Client: My target is a WXG100 family type VII secretion target from Intrasporangiaceae: MLPTPEGGGGGDKKGMDPSKVQDVISRLGKAKADLQHAKQDADQAAHKLASAWHGPDSTRFQSQWKNDATHIDQTVLDVTEMHKRLQAELSEQRAASN

My starting design is a 94-residue minibinder: LRRVRRMMRKLLRLLRRMVRRHVEYAEGGDPDIAKILFKIISKIAAAFLALFPILADLVAAVDDDDTTTTDDDDEEEELLEEIRRLMRKLKRLA

The predicted pose of the binder on its target:
């Protein structure tokens, strides 16, 4: 039924535990979605800030935020790629254990 | 996956830079603006800080403790402490 966890979840160093890898995959997918949602909310708030805050400091903030938002988007892409790689590696590991 | 640690540091540096900028603008400005600045960054910071331990667990699952992780771990801890301190400061200003 369940695997026997001799090491109590932290014993000897072996390959990846499939249950732990699956957990990381699930958590990573959710965290990626949360980051995308947070970025959308942040963009909306930054846009509204432009209506309430005027002057050269506001202009500079908006420019810097635009740049930072691009880097956040790139982070989401990098996490997406890693998420796909983990799924592929898990599949390969299970096939190799056949 | 050996590049995951580099990505972790890049994420923390990006977050620190963003939070530091928001604090700088909040210090110089109207409390109402500081409140909006906090709103912009707070969800982003929460998402990055939630993502970071997942990446750390992934690195631990690879089980390569023989790598040169000591110096990298120190930088990551310093970045995390600074981010938390800056977020507390920003919340205080808001």
């Amino acid at each position: 039924m369940l695997p026997t966890p001799e090491g109590g979840g932290g014993g000897d160093k072996k390959g990846m535990d499939p249950s732990k890898v699956q957990d990381v995959i699930s958590r990573l997918g959710k965290a990626k979605a949360d980051l995308q949602h947070a970025k959308q909310d942040a963009d909306q708030a930054a846009h509204k800030l432009a209506s309430a805050w005027h002057g050269p400091d506001s202009t500079r903030f908006q420019s810097q935020w635009k740049n930072d938002a691009t880097h956040i988007d790139q982070t989401v892409l990098d996490v997406t790629e890693m998420h796909k790689r983990l799924q592929a590696e898990l599949s390969e590991q299970r096939a190799a254990s056949n | 996956l050996r590049r995951v640690r580099r990505m972790m540091r890049k994420l923390l540096r990006l977050l620190r830079r963003m939070v530091r900028r928001h604090v700088e603008y909040a210090e110089g400005g109207d409390p109402d603006i500081a409140k909006i600045l906090f709103k912009i960054i707070s969800k982003i910071a929460a998402a990055f800080l939630a993502l970071f331990p997942i990446l750390a667990d992934l690195v631990a699952a690879v089980d390569d403790d023989d790598t040169t992780t000591t110096d990298d771990d120190d930088e990551e801890e310093e970045l995390l402490e600074e981010i938390r301190r800056l977020m507390r400061k920003l919340k205080r200003l808001a």

How does it sit?

Consultant: All structures and outcomes here come from computation, not experiment. Two binder helices lie along the helical target. The first follows the target's stretch from M82 back to W53, with binder R17 and R21 forming salt bridges to target D68. The second lays mostly hydrophobic side chains along target residues from V24 to L49, also reaching F61, W65, I72 and M82. Substitutions always name binder residues, and each mutant is built on and compared with the baseline, the best design so far.

Client: Binder R21 touches target Q64 and pairs with D68, while I44 packs against target A38, K39, A42 and I72. How does R21->T with I44->K change binding?

Consultant: It erodes predicted binding severely, and no reliable bound arrangement emerges. Threonine cannot keep the salt bridge, and lysine would put a charge in a largely nonpolar site. Either or both could be responsible.

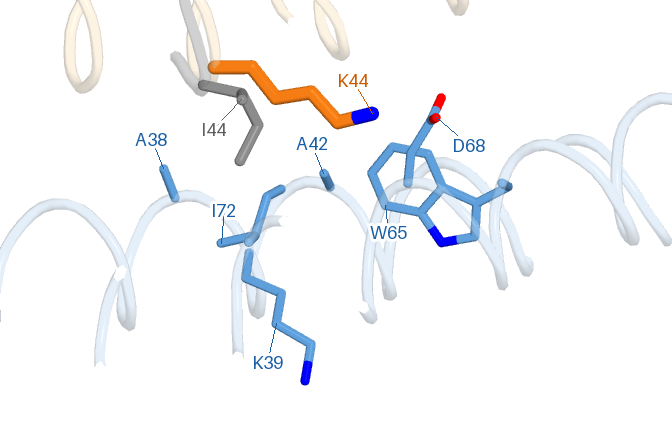
The I44->K site with target A38, K39, A42 and I72, showing the old side chain in gray, the new one in orange and target residues in blue. Only one of the repeated predictions is pictured each time, with dashes for its possible hydrogen bonds; some don't hold up in repeat predictions, and the text doesn't count them.

Client: Binder L14 rests on target H71, and M18 on D68 and I72. Is binding enhanced by L14->F with M18->Y?

Consultant: No, it is predicted to be diminished. F14 reaches target D68, H71 and I72, and Y18 meets W65 and D68, but binder R17 loses its salt bridge. Other mutants lose that bridge harmlessly, so crowding by the two rings may be the larger problem.

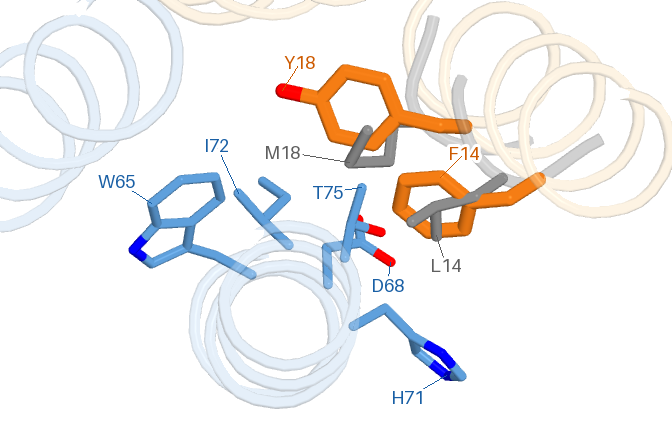
L14->F and M18->Y with target W65, D68, H71 and I72.

Client: Binder Y25 lies against target W53, D57 and F61 and hydrogen-bonds to Q64; L55 touches target M82. Tell me plainly whether Y25->F with L55->I helps or harms.

Consultant: Neither, really, in the predictions. F25 gives up the hydrogen bond but packs against target W53, R60, F61 and Q64, while I55 only grazes M82. The ring seems to matter more than its hydroxyl.

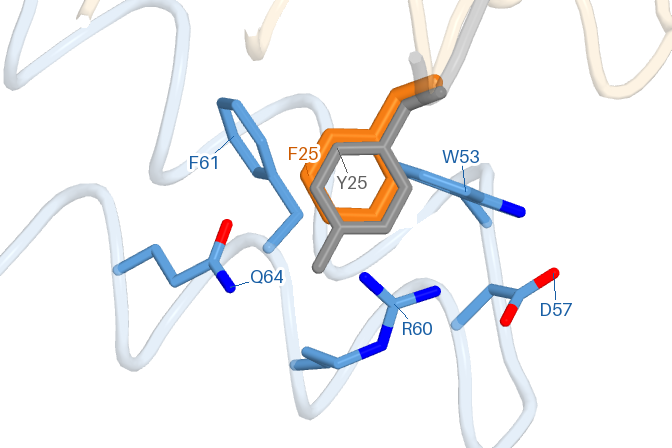
Y25->F with target W53, D57, R60, F61 and Q64.

Client: Binder I54 sits against target R27 and L28. True or false: I54->V makes a weaker binder.

Consultant: False; its predicted binding barely shifts. Valine keeps both partners, so the extra carbon appears dispensable. Binder R17's bridge to target D68 disappears without evident cost.

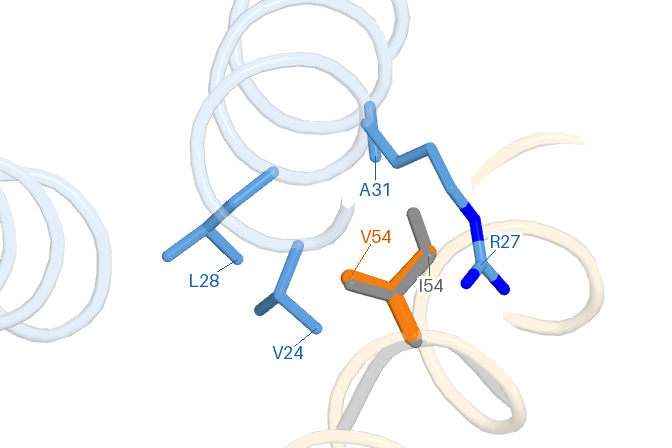
I54->V with target V24, R27, L28 and A31.

Client: Binder V4 touches target M82, and Y25 still contacts W53, D57, F61 and Q64. Does V4->L with Y25->F bind more tightly than the baseline?

Consultant: No, modelled binding is essentially unchanged. L4 stays on target M82, and F25 keeps the tyrosine's neighbours and adds R60. Again the hydroxyl looks optional.

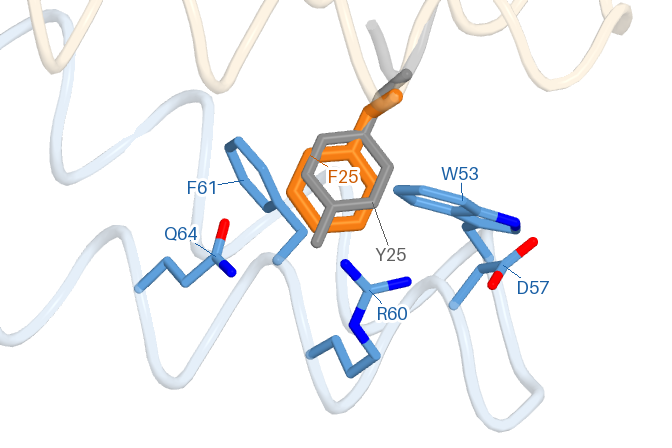
Y25->F among target W53, D57, R60, F61 and Q64.

Client: Binder K43 touches target A38 and forms a salt bridge with D41, while loop residue D63 has no lasting target contact. What do K43->I and D63->I do to binding?

Consultant: They leave predicted binding as is. I43 packs against target A38 and D41, and I63 stays unengaged. Nearby, binder I44 gains target W65 while I40 loses A42 and F61. Packing may make up for the lost charge pair.

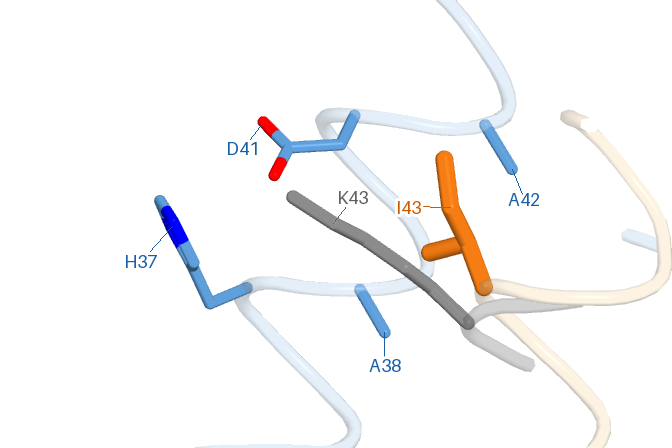
K43->I with target H37, A38, D41 and A42.

Client: Binder L11 rests on target T75, and D63 is free of the target. Is binding enhanced by L11->V with D63->N?

Consultant: No, it is expected to be essentially unaltered. The shorter V11 only brushes target T75, and N63 finds no partner, suggesting that neither position contributes much.

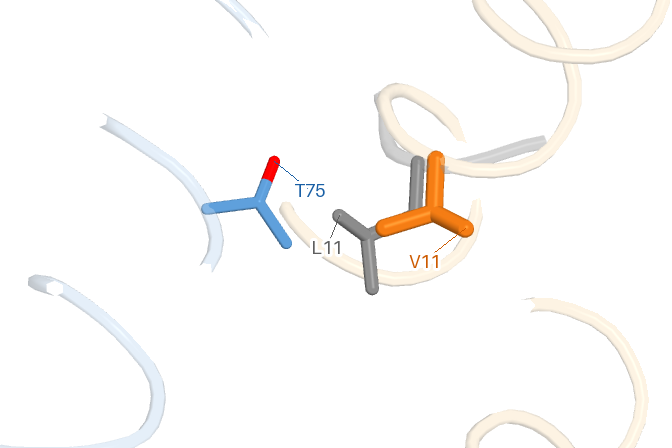
L11->V beside target T75.

Client: Binder A61, late in the second helix, just grazes target M16. Does A61->L help or harm?

Consultant: It helps, by the prediction. L61 packs against target K20 and V21, probably extending the hydrophobic interface to surface that alanine cannot reach. This mutant becomes the baseline.

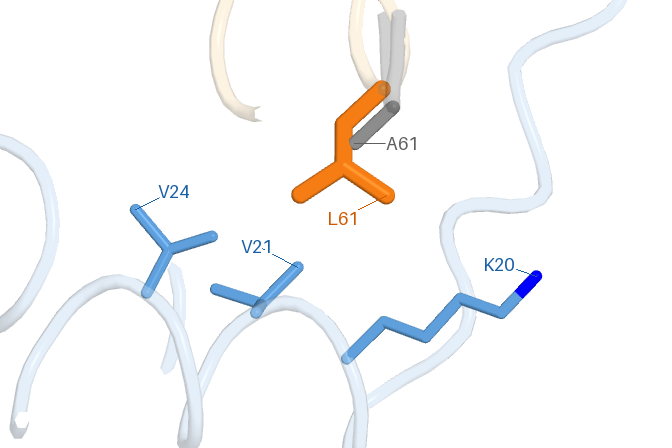
A61->L with target K20, V21 and V24.

Client: In this baseline, binder L11 hardly meets target T75, and I33 contacts L49, A52 and W53. True or false: L11->S with I33->V weakens binding.

Consultant: False; computed binding hardly moves. S11 remains marginal, and V33 loses target A52 but keeps L49 and W53, which apparently suffices.

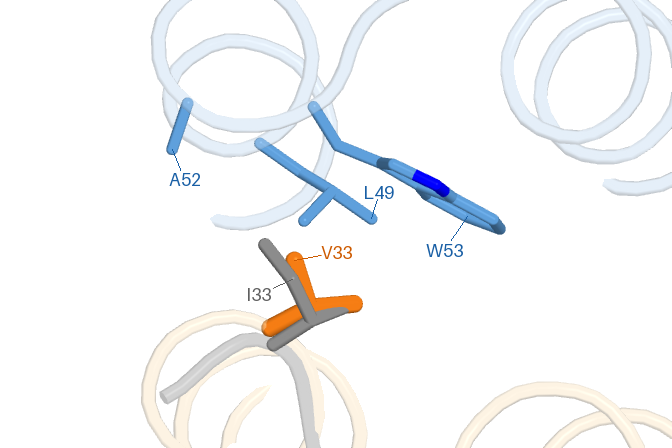
I33->V with target L49, A52 and W53.

Client: Binder G29, in the loop between the helices, has no steady partner, and V62 brushes target M16. Does G29->K with V62->R bind more tightly than the baseline?

Consultant: Yes, it is predicted to bind more tightly. R62 forms a salt bridge with target E89, while K29 lightly touches target W53 and D57. The new charge pair is the likelier cause, though neither substitution is tested alone. Both join the baseline.

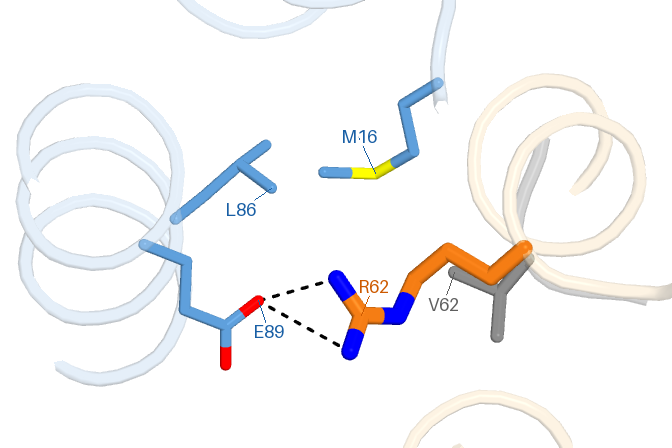
V62->R with target M16, L86 and E89.

Client: The binder's own K39, in the second helix, has no consistent target contact. How does K39->L change binding?

Consultant: It leaves modelled binding where it is. Leucine finds no steady partner either, so its hydrophobic surface presumably goes unused.

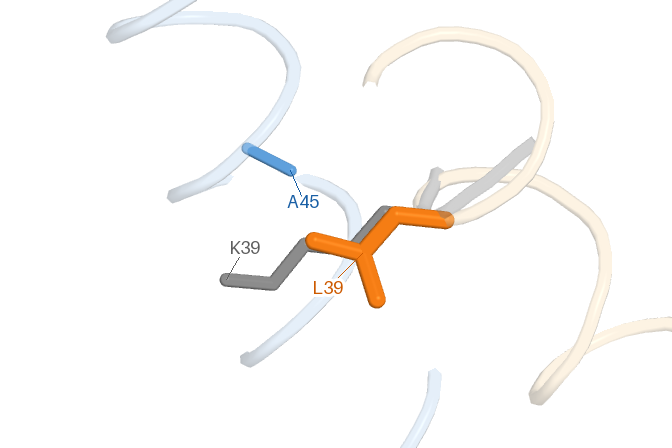
Binder K39->L near target A45.

Client: Binder V4 packs against target M82, and loop residue D65 makes no lasting contact. Is binding enhanced by V4->T with D65->A?

Consultant: Yes, predicted binding is enhanced. T4 only skims target M82 and A65 has no steady partner, so the contacts don't explain the gain, and neither substitution can take the credit alone. Both are carried into the baseline.

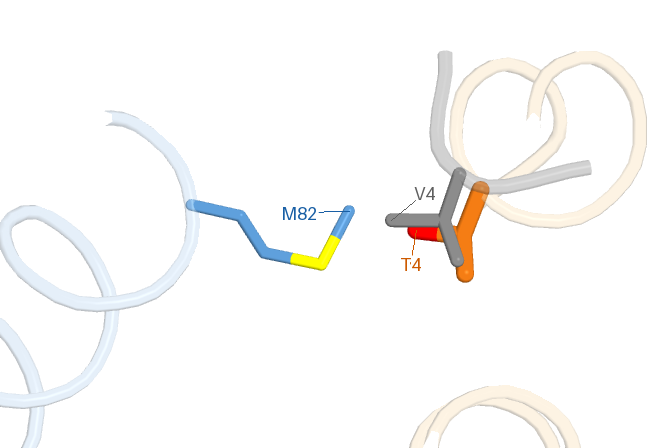
V4->T beside target M82.

Client: Binder L51 contacts target A31 and V79, while loop residue D64 has no regular partner. Plainly, does L51->I with D64->E help or harm?

Consultant: Neither, according to the predictions. I51 keeps target A31 but loses V79, and E64 remains unengaged. An aliphatic side chain of the same size seems acceptable at 51.

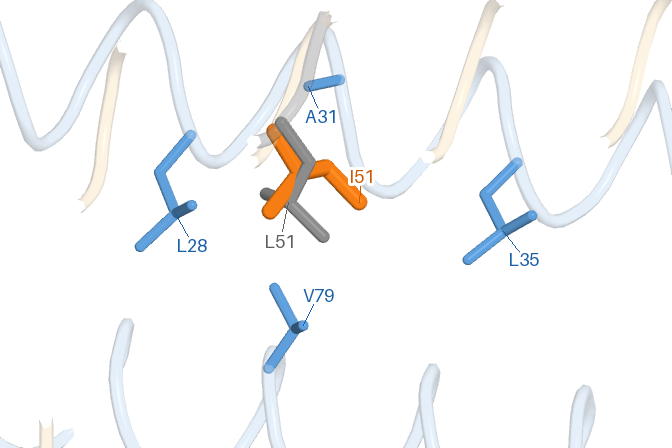
L51->I with target L28, A31, L35 and V79.

Client: Binder M7 lies across target D78, V79 and M82. True or false: M7->L makes a weaker binder.

Consultant: False; expected binding stays about level. L7 retains only target D78, which suggests that methionine's longer reach adds little.

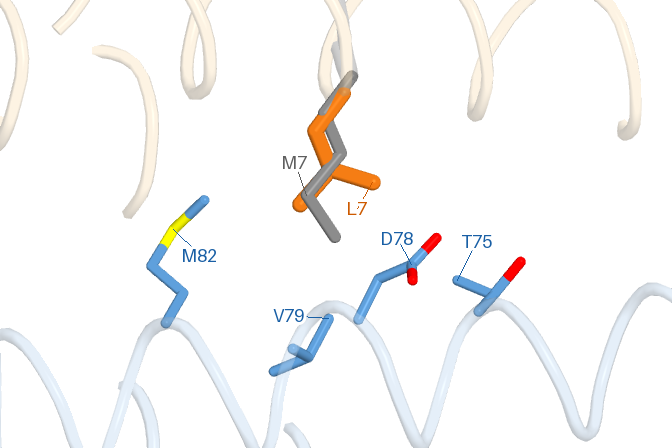
M7->L with target T75, D78, V79 and M82.

Client: Binder K43 still touches target A38 and pairs with D41. Does K43->I alone bind more tightly than the baseline?

Consultant: No, predicted binding is essentially unchanged. I43 packs against both residues, and binder I44 trades target K39 for W65. With this substitution isolated, the salt bridge looks replaceable by packing.

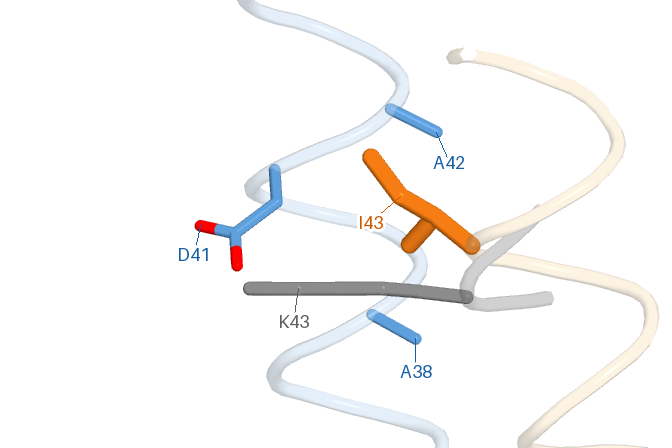
K43->I with target A38, D41 and A42.

Client: Binder F48 packs against target L35, I72 and T75, and L51 against A31 and V79. How does F48->I with L51->Y change binding?

Consultant: It erodes predicted binding sharply. I48 keeps only a faint touch on target L35. Y51 contacts target L28, A31, L35 and V79 and hydrogen-bonds to the backbone of A31 and K32. More contacts need not mean a better fit: tyrosine may be too bulky here, losing phenylalanine may leave a hollow, or both.

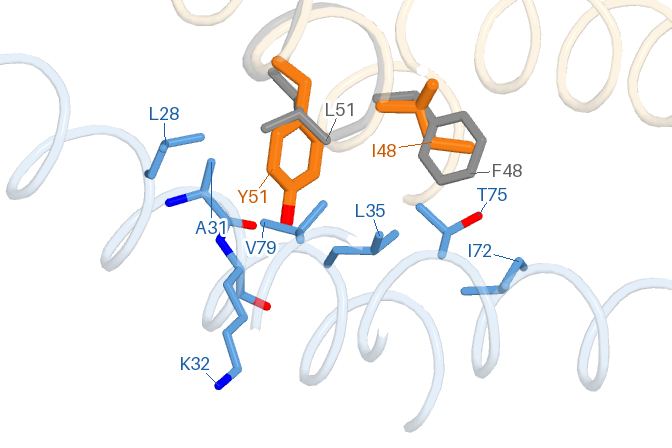
F48->I and L51->Y with target L28, A31, K32, L35, I72, T75 and V79.

Client: Binder R21 touches target Q64 and pairs with D68, and L37 contacts L49 and F61. Is binding enhanced by R21->T with L37->A?

Consultant: No, it is predicted to be greatly diminished. T21 keeps target Q64 without the salt bridge, A37 loses both partners, and binder I40 also slips off F61. Both mutants containing R21->T fare badly, which points to the arginine, but each also changes a hydrophobic contact, so its share is uncertain.

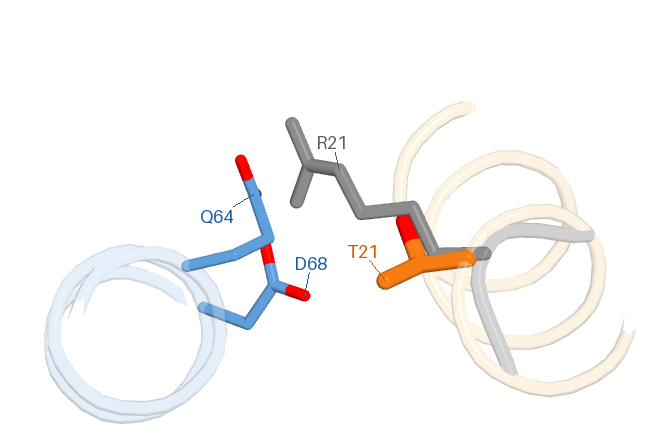
R21->T with target Q64 and D68.

Client: Which design is best overall?

Consultant: The one carrying V4->T, G29->K, A61->L, V62->R and D65->A, predicted to bind far better than the start, with a confidently modelled interface: LRRTRRMMRKLLRLLRRMVRRHVEYAEGKDPDIAKILFKIISKIAAAFLALFPILADLVALRDDADTTTTDDDDEEEELLEEIRRLMRKLKRLA

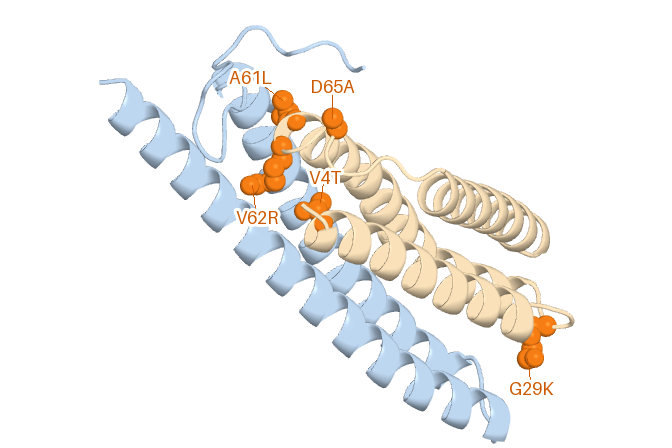
The final complex, with the target pale blue, the binder pale orange and side chains that differ from the start as orange spheres.

Client: What does this target want from a binder?

Consultant: The predictions favor a continuous hydrophobic face on the binder's second helix: L37 against target L49 and F61, I40 against F61 and W65, I44 against A38, A42 and I72, aromatic F48 against L35, I72 and T75, and leucine or isoleucine at 51. Leucine at 61 extends that face to target K20 and V21, the only gain traced to a single substitution. They also favor arginines at binder 21 and 62, facing target D68 and E89, and are content with either tyrosine or phenylalanine at 25. Binder positions 7, 11, 33, 39, 43 and 54 tolerate the substitutions tried.

They disfavor paired aromatic rings at binder 14 and 18, isoleucine at 48 with tyrosine at 51, and threonine at 21 with either a charge at 44 or alanine at 37. Those warnings all rest on pairs of substitutions, so the cost of each one alone remains open.